Q: What is the target?

A: It is a HEPN domain-containing protein from Pseudomonadota, possibly one domain of a longer chain. The binder is a nanobody.

Q: Here is the target sequence: MSKLRTAQGDDHPDAALKHLLDAQTLLGQSRADGAGYLSGYVVECALKSVLHLETGTSRRGHNLRDLTQAVSAVATVAGARTARYFKTATSGVLSSAIAQWKPEMRYRAPSISLGDAQAWCTIADAVYQETVAQMQLDGVI

And the starting nanobody: QVQLVESGGALVQPGGSLRLSCAASGFTGRILSIRWYRQAPGKEREWVAGMLWTSGVTSYEDSVKGRFTISRDDARNTVYLQMNSLKPEDTAVYYCNVLADRDYWGQGTQVTVSS

In silico complex, binder last:
Amino acid sequence: MSKLRTAQGDDHPDAALKHLLDAQTLLGQSRADGAGYLSGYVVECALKSVLHLETGTSRRGHNLRDLTQAVSAVATVAGARTARYFKTATSGVLSSAIAQWKPEMRYRAPSISLGDAQAWCTIADAVYQETVAQMQLDGVI
Amino acid sequence: QVQLVESGGALVQPGGSLRLSCAASGFTGRILSIRWYRQAPGKEREWVAGMLWTSGVTSYEDSVKGRFTISRDDARNTVYLQMNSLKPEDTAVYYCNVLADRDYWGQGTQVTVSS
């Protein structure tokens, strides 16, 4: 349980790790669609963790573009405590392969190749390491 | 300057084995994943195998699963692809790819499986 647990019981830092481990497990078992689907939630939860740490409030929504832009708006301000968590992989989410991710994929027939799932899991891991993992090392969550 | 140099490509008979190597140098940033691609004549380049750097989780394209193994030797900065039970369909130029701050590609090594 992280320091960012909400009154509703949401815990975006812990959820990010859960989804990362599950996505990597599915990838290793050639379950491409499941791996890709969960990898998007890793990024979503990581971005929400950065926003919550900086603003004190939990951000809603599943749109990675909106979340990335919101993180950019707060993390690049001079003196922002979260600046160290907005590095290359995280700031580059919208130019990466995972930018196409949407939660509506949960209702679609399998469509992600293993190569694409591997790429999405790669990006998700990098974002997790730059954000939640670093926040844990820093003791802020 | 980042360089990736593949080697080990050869002509082999069906059922044979090859080990491809990819020597990496000049990386100063974090490596995120390592992958092998191949391109057969007249076809688009296709992903063959990958390894997530931090977790070590591997994944394989269906047609090579159980026959090919991706691995790495951190001490030698080298990525490998062990290819067993080779088939004529495996004939292609094989490319090493490293994803770090961006995609880095080697020049390729030719594998030909023919009787």

Where do they meet?

A: On a mostly helical patch of the target, spanning Q24 to S30 and L114 to Q129. Numbering runs sequentially along each chain, with no antibody scheme. All structures and binding outcomes here are computed predictions, not measurements.

Q: With the starting nanobody as the working design, what does R30F+L32H+M51N do?

A: It underperforms in silico. In CDR1, R30 rests against target Q129 and L32 against target T122 and A126, while M51 in CDR2 only grazes target Q118. The mutant has no reliable pose. Putting polar histidine against small, partly nonpolar side chains may cost packing, but the mutations can't be judged separately.

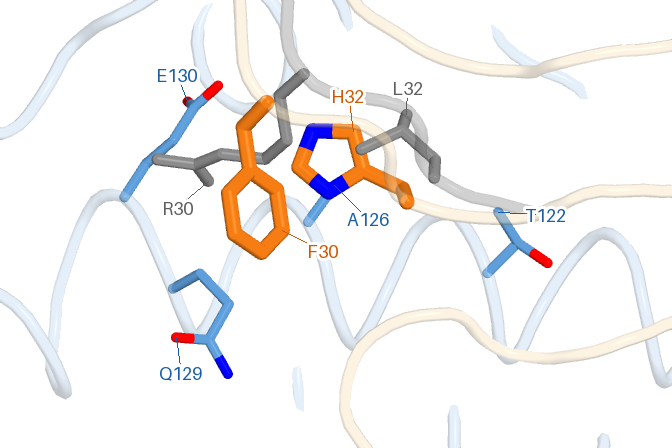
L32H and R30F near target T122, A126, Q129 and E130, with old side chains gray, new ones orange and target residues blue. Throughout, dashed lines are the polar contacts of just the one model drawn; the description keeps to bonds found in a majority of the models.

Q: What about L52F, in CDR2?

A: It is predicted to diminish binding sharply. L52 nestles among target Q24, L27, Q118, C121 and T122, bridging both stretches of the site. With phenylalanine, no convincing placement emerges. Both residues are hydrophobic, so the likely problem is fitting a broad, rigid ring there.

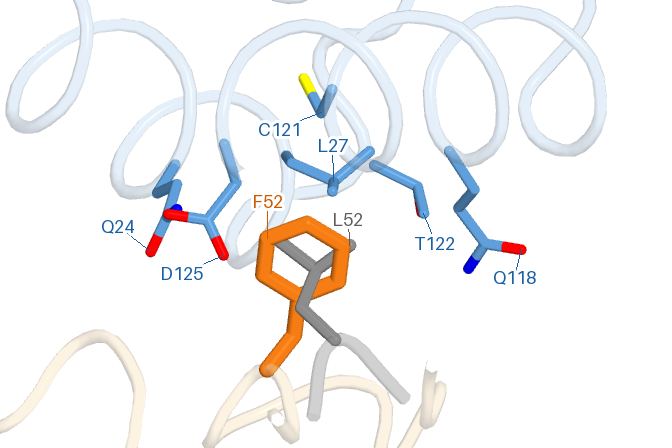
L52F among target Q24, L27, Q118, C121, T122 and D125.

Q: And I34V+T54D+L99N?

A: This design underperforms badly in silico, and its pose is uncertain. Binder I34 and T54 are at the fringe, but L99 in CDR3 lies against target T122. Asparagine may give up that nonpolar contact, and the new aspartate could repel nearby target D125.

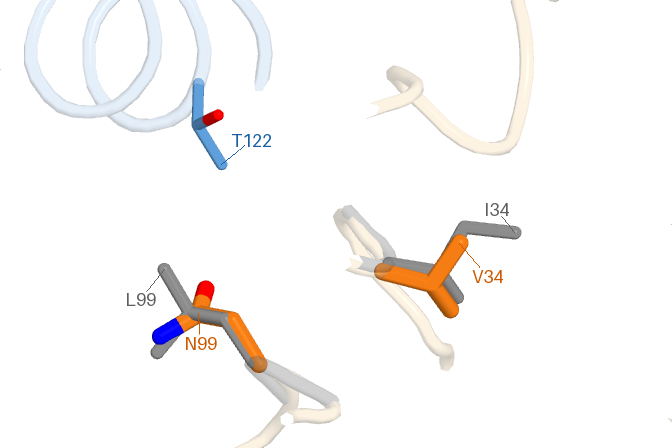
L99N and I34V laid onto the earlier pose, with target T122.

Q: How does S55T fare?

A: It is predicted to destabilize the complex severely, leaving no dependable pose. S55 in CDR2 only brushes target Q24, so the contacts don't explain this. Threonine's extra methyl group might disturb the loop's shape.

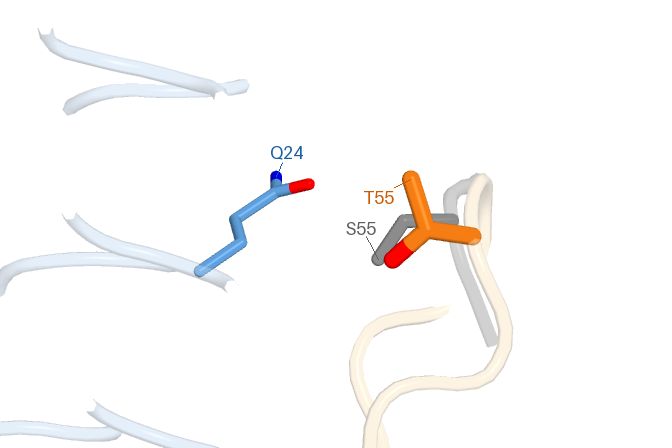
S55T beside target Q24.

Q: What happens with R35H+G50I+S59R?

A: Predicted binding drops steeply, and the nanobody can't be placed reliably. Binder R35 hydrogen-bonds to target Q118, G50 skims that same residue, and S59 sits against target L27. Histidine may be too short to keep the bond, while isoleucine and arginine add bulk where there was little.

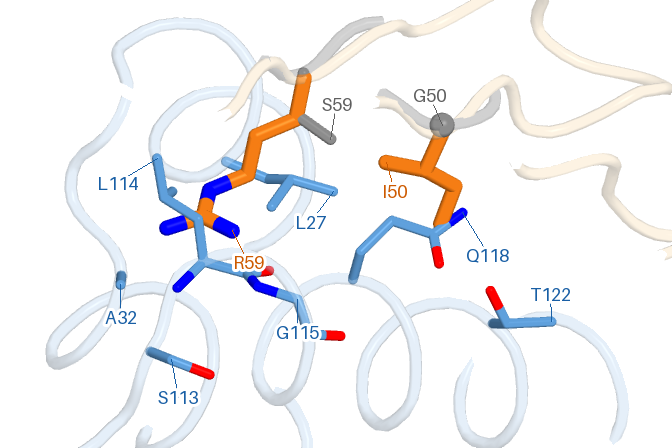
S59R and G50I laid onto the earlier pose, near target L27, L114, G115 and Q118.

Q: And I34T+T54R+S59R?

A: This is predicted to diminish binding greatly, with no trustworthy pose. Binder I34 just grazes target Q118, and T54 does the same to target D125 and Q129. Arginine could in principle pair with D125, but no benefit shows. The other arginine, at 59, may be too long and charged for target L27, though it isn't tested alone.

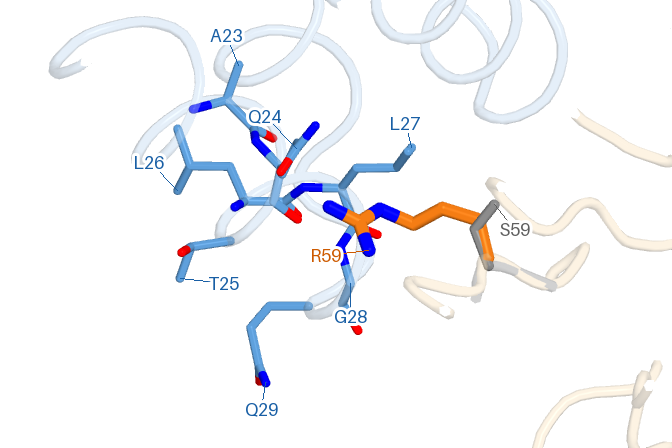
S59R laid onto the earlier pose, near target Q24, L27, G28 and Q29.

Q: What does L32V+T58I+S59N give?

A: It performs about level with the working design, but in a different pose. V32 meets target L17 instead of T122 and A126. Binder 58 and 59 leave the area of target L27: I58 grazes target L137, while N59 lies against it and hydrogen-bonds to target D138. The new contacts bring no predicted gain, so the starting nanobody stays.

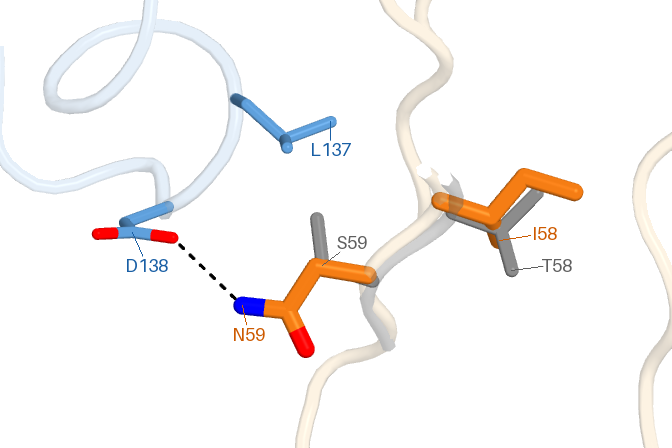
S59N and T58I near target L137 and D138, with the old binder laid onto the new pose.

Q: How about R30L+S33Y+T54Y?

A: The complex is predicted to be much less stable, and no clear pose forms. Binder S33 both touches and hydrogen-bonds to target T122, and tyrosine would carry that hydroxyl much farther out. Crowding is plausible, though replacing R30 and adding a ring at 54, both near target Q129, may contribute.

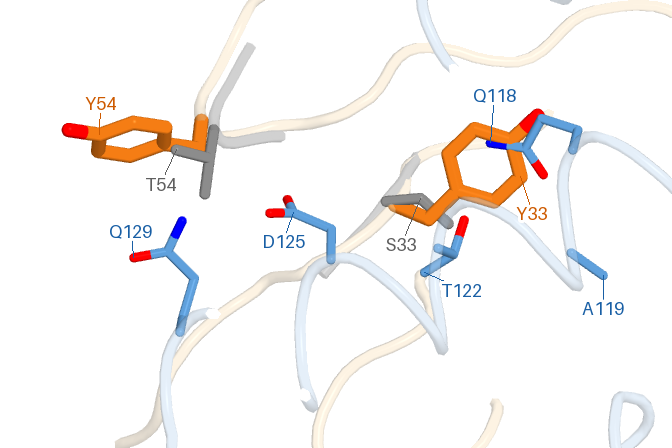
S33Y and T54Y laid onto the earlier pose, near target Q118, T122, D125 and Q129.

Q: And G50A+L52F+S59A?

A: It underperforms in silico, without a reliable pose. The alanines are small changes near target Q118 and L27. They don't rescue phenylalanine in the hollow that L52 fills, although the loss is milder than with L52F alone.

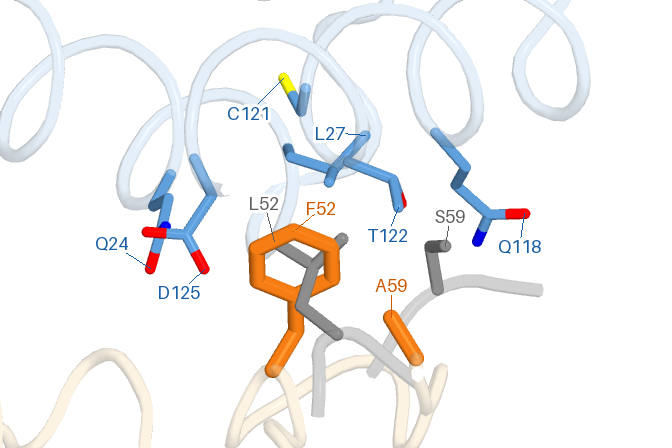
L52F and S59A near target Q24, L27, Q118, C121, T122 and D125.

Q: What does L32V do by itself?

A: Predicted binding is essentially unchanged, and the mutation isn't kept. The pose shifts again, with V32 on target L17 rather than T122 and A126. Shortening this side chain is enough to move the modelled nanobody, which suggests leucine helps hold the original orientation.

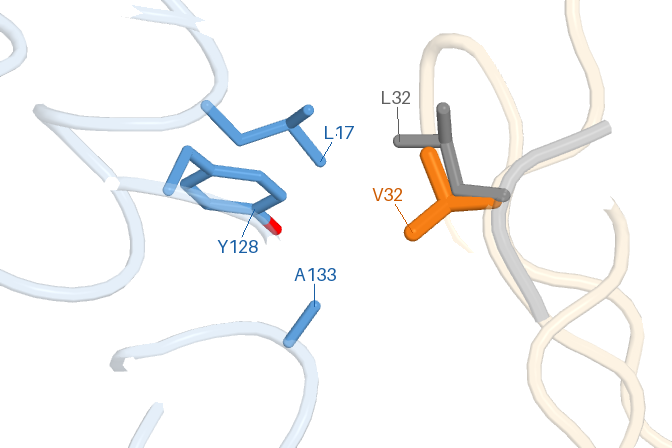
L32V near target L17, Y128 and A133, with the old binder laid onto the new pose.

Q: What about S33N+R35L+S59Y?

A: It is predicted to destabilize the complex heavily, and the pose is unresolved. The design replaces the binder's hydrogen-bond partners for target T122 and Q118. Asparagine has a different reach from serine, leucine's side chain can't hydrogen-bond, and tyrosine adds a ring near target L27. Any of these could matter.

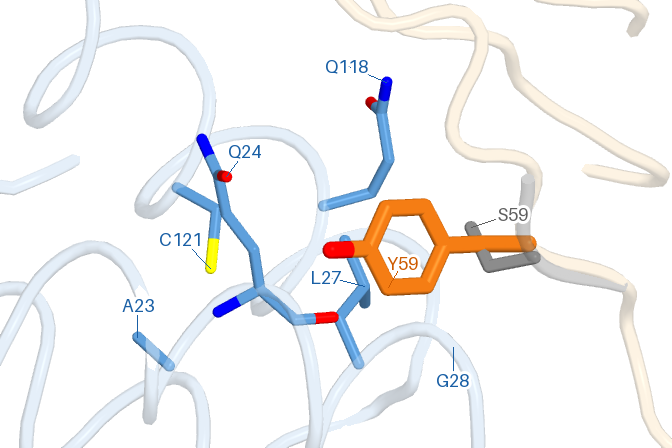
S59Y laid onto the earlier pose, near target Q24, L27, G28 and Q118.

Q: How does W53S fare?

A: It outperforms the working design in silico. Neither tryptophan nor serine at this CDR2 position makes steady contact with the target, but neighboring T54 gains a hydrogen bond to target D125. Removing the large ring may let the loop settle closer. W53S is carried into the working design.

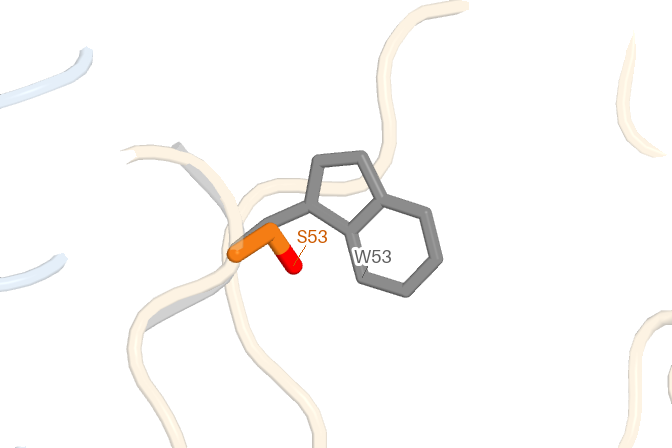
W53S, with no target residue close enough to be drawn.

Q: From there, what does L32T+L52Y+T58S do?

A: It underperforms by a wide margin in silico, and the pose changes. Binder 32 moves from target A126 to Q24. Y52 still touches target Q24 and L27 and adds G28, but loses Q118, C121 and T122. S58 has no steady contact. This fits the idea that a ring at 52 can't sit where leucine does, though the other mutations may share responsibility.

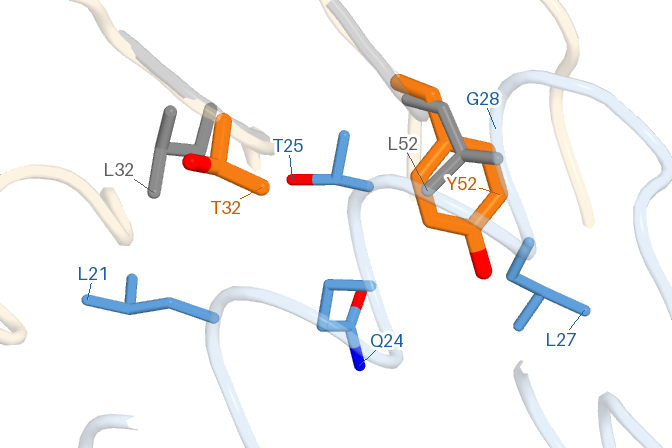
L52Y and L32T near target Q24, L27 and G28, with the old binder laid onto the new pose.

Q: And L32F?

A: It is predicted to diminish binding substantially. F32 keeps leucine's contact with target A126 and also reaches Q129. Binder R30 and S33 even gain hydrogen bonds, to target Q129 and Q118 respectively. The contacts don't account for the loss, and they show that a busier interface needn't be a better one.

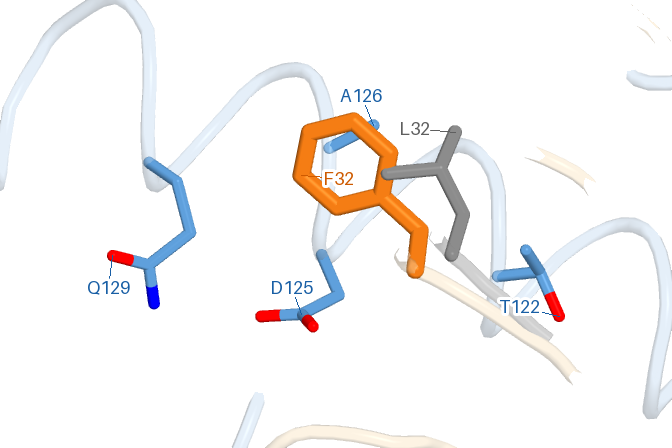
L32F near target T122, D125, A126 and Q129.

Q: What comes of L52E+S59L+L99Y?

A: Predicted binding falls far below the working design's, with no credible pose. Glutamate at 52 brings a negative charge to a largely uncharged hollow, close to target D125. The other mutations enlarge S59, which now touches target L27 and L114, and L99, which touches target T122. Both charge and crowding could be involved.

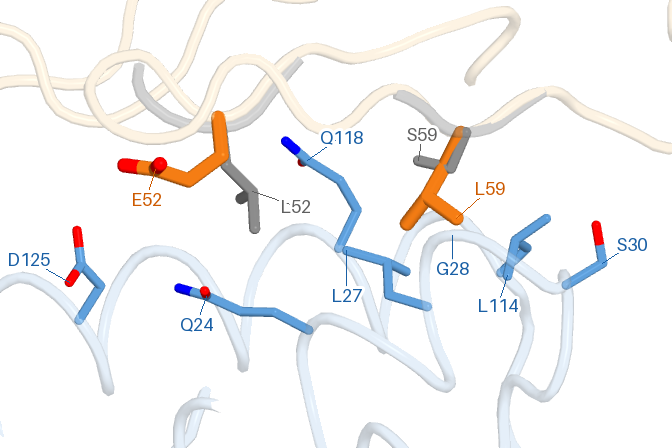
L52E and S59L laid onto the earlier pose, near target Q24, L27, L114, Q118 and D125.

Q: And I34L+G50S+L52K?

A: A large destabilization is predicted, and no firm pose appears. Binder I34 has no steady contact, and G50 only skims target Q118. The main suspect is lysine replacing L52, since burying a charge beside target L27 and C121 is likely costly, but it isn't isolated here.

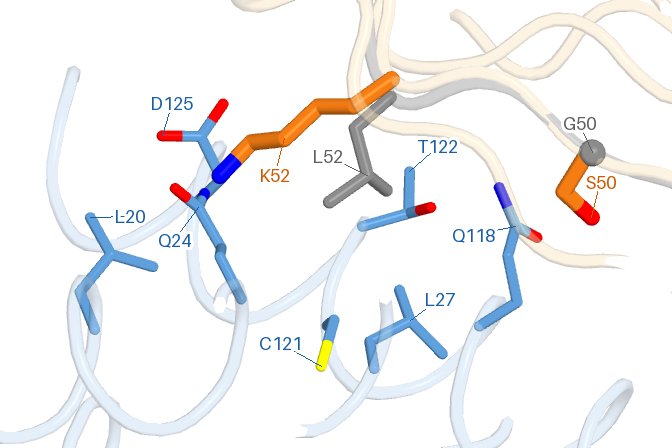
L52K and G50S laid onto the earlier pose, near target Q24, L27, Q118, C121, T122 and D125.

Q: What does T54S do?

A: It makes no real difference in silico, so the working design stands. Serine keeps threonine's hydrogen bond to target D125. The hydroxyl appears to be the useful part, and the methyl group dispensable.

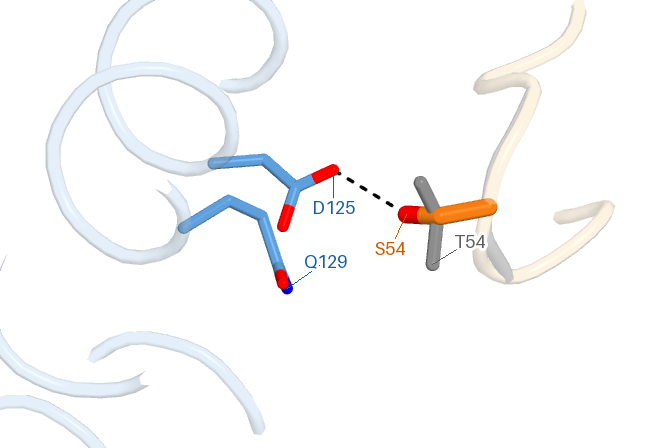
T54S beside target D125 and Q129.

Q: How about I34V+L52I+T54S?

A: It is predicted to boost binding. I52 keeps target C121 and T122 and gains D125, giving up Q24, L27 and Q118. S54 holds the bond to target D125, binder 34 stays out of steady contact, and S59 loses target L114. Isoleucine branches nearer the backbone and may fit this helix more snugly. T54S alone is neutral, but the credit can't be divided among the mutations, and all three are kept.

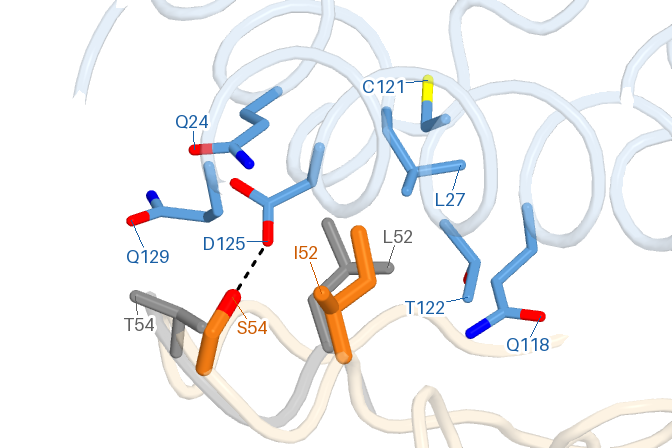
L52I and T54S near target Q24, L27, Q118, C121, T122, D125 and Q129.

Q: Which design is best overall?

A: The one carrying I34V+L52I+W53S+T54S. It far outperforms the starting nanobody in silico, and its interface is modelled with confidence.

Its sequence is: QVQLVESGGALVQPGGSLRLSCAASGFTGRILSVRWYRQAPGKEREWVAGMISSSGVTSYEDSVKGRFTISRDDARNTVYLQMNSLKPEDTAVYYCNVLADRDYWGQGTQVTVSS

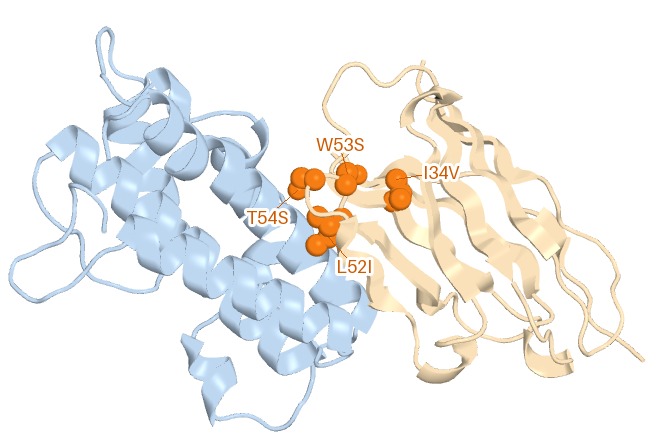
The final complex, with the target pale blue, the binder pale orange and side chains that differ from the start as orange spheres.

Q: What does this target want from a binder?

A: The predictions favor compact nonpolar side chains and well-placed hydrogen bonds along the target helix from L114 to A126. Binder I52 covers target C121, T122 and D125, L99 meets T122, L32 meets A126, and framework W47 lies across L114, G115 and Q118. Small hydroxyl side chains at binder 33 and 54 bond to target T122 and D125, and the long R35 reaches Q118. On the other stretch, binder V57 and S59 rest on target Q24 and L27, while framework K65 bonds to target S30. At binder 53, serine is favored over tryptophan, apparently through an indirect effect on the loop.

The predictions argue against phenylalanine at binder 32 or 52 and threonine at 55, each of which hurts on its own. Charge at 52, large side chains at 59 and replacements for S33, R35 or L99 also look unfavorable, though that evidence comes only from combined mutations.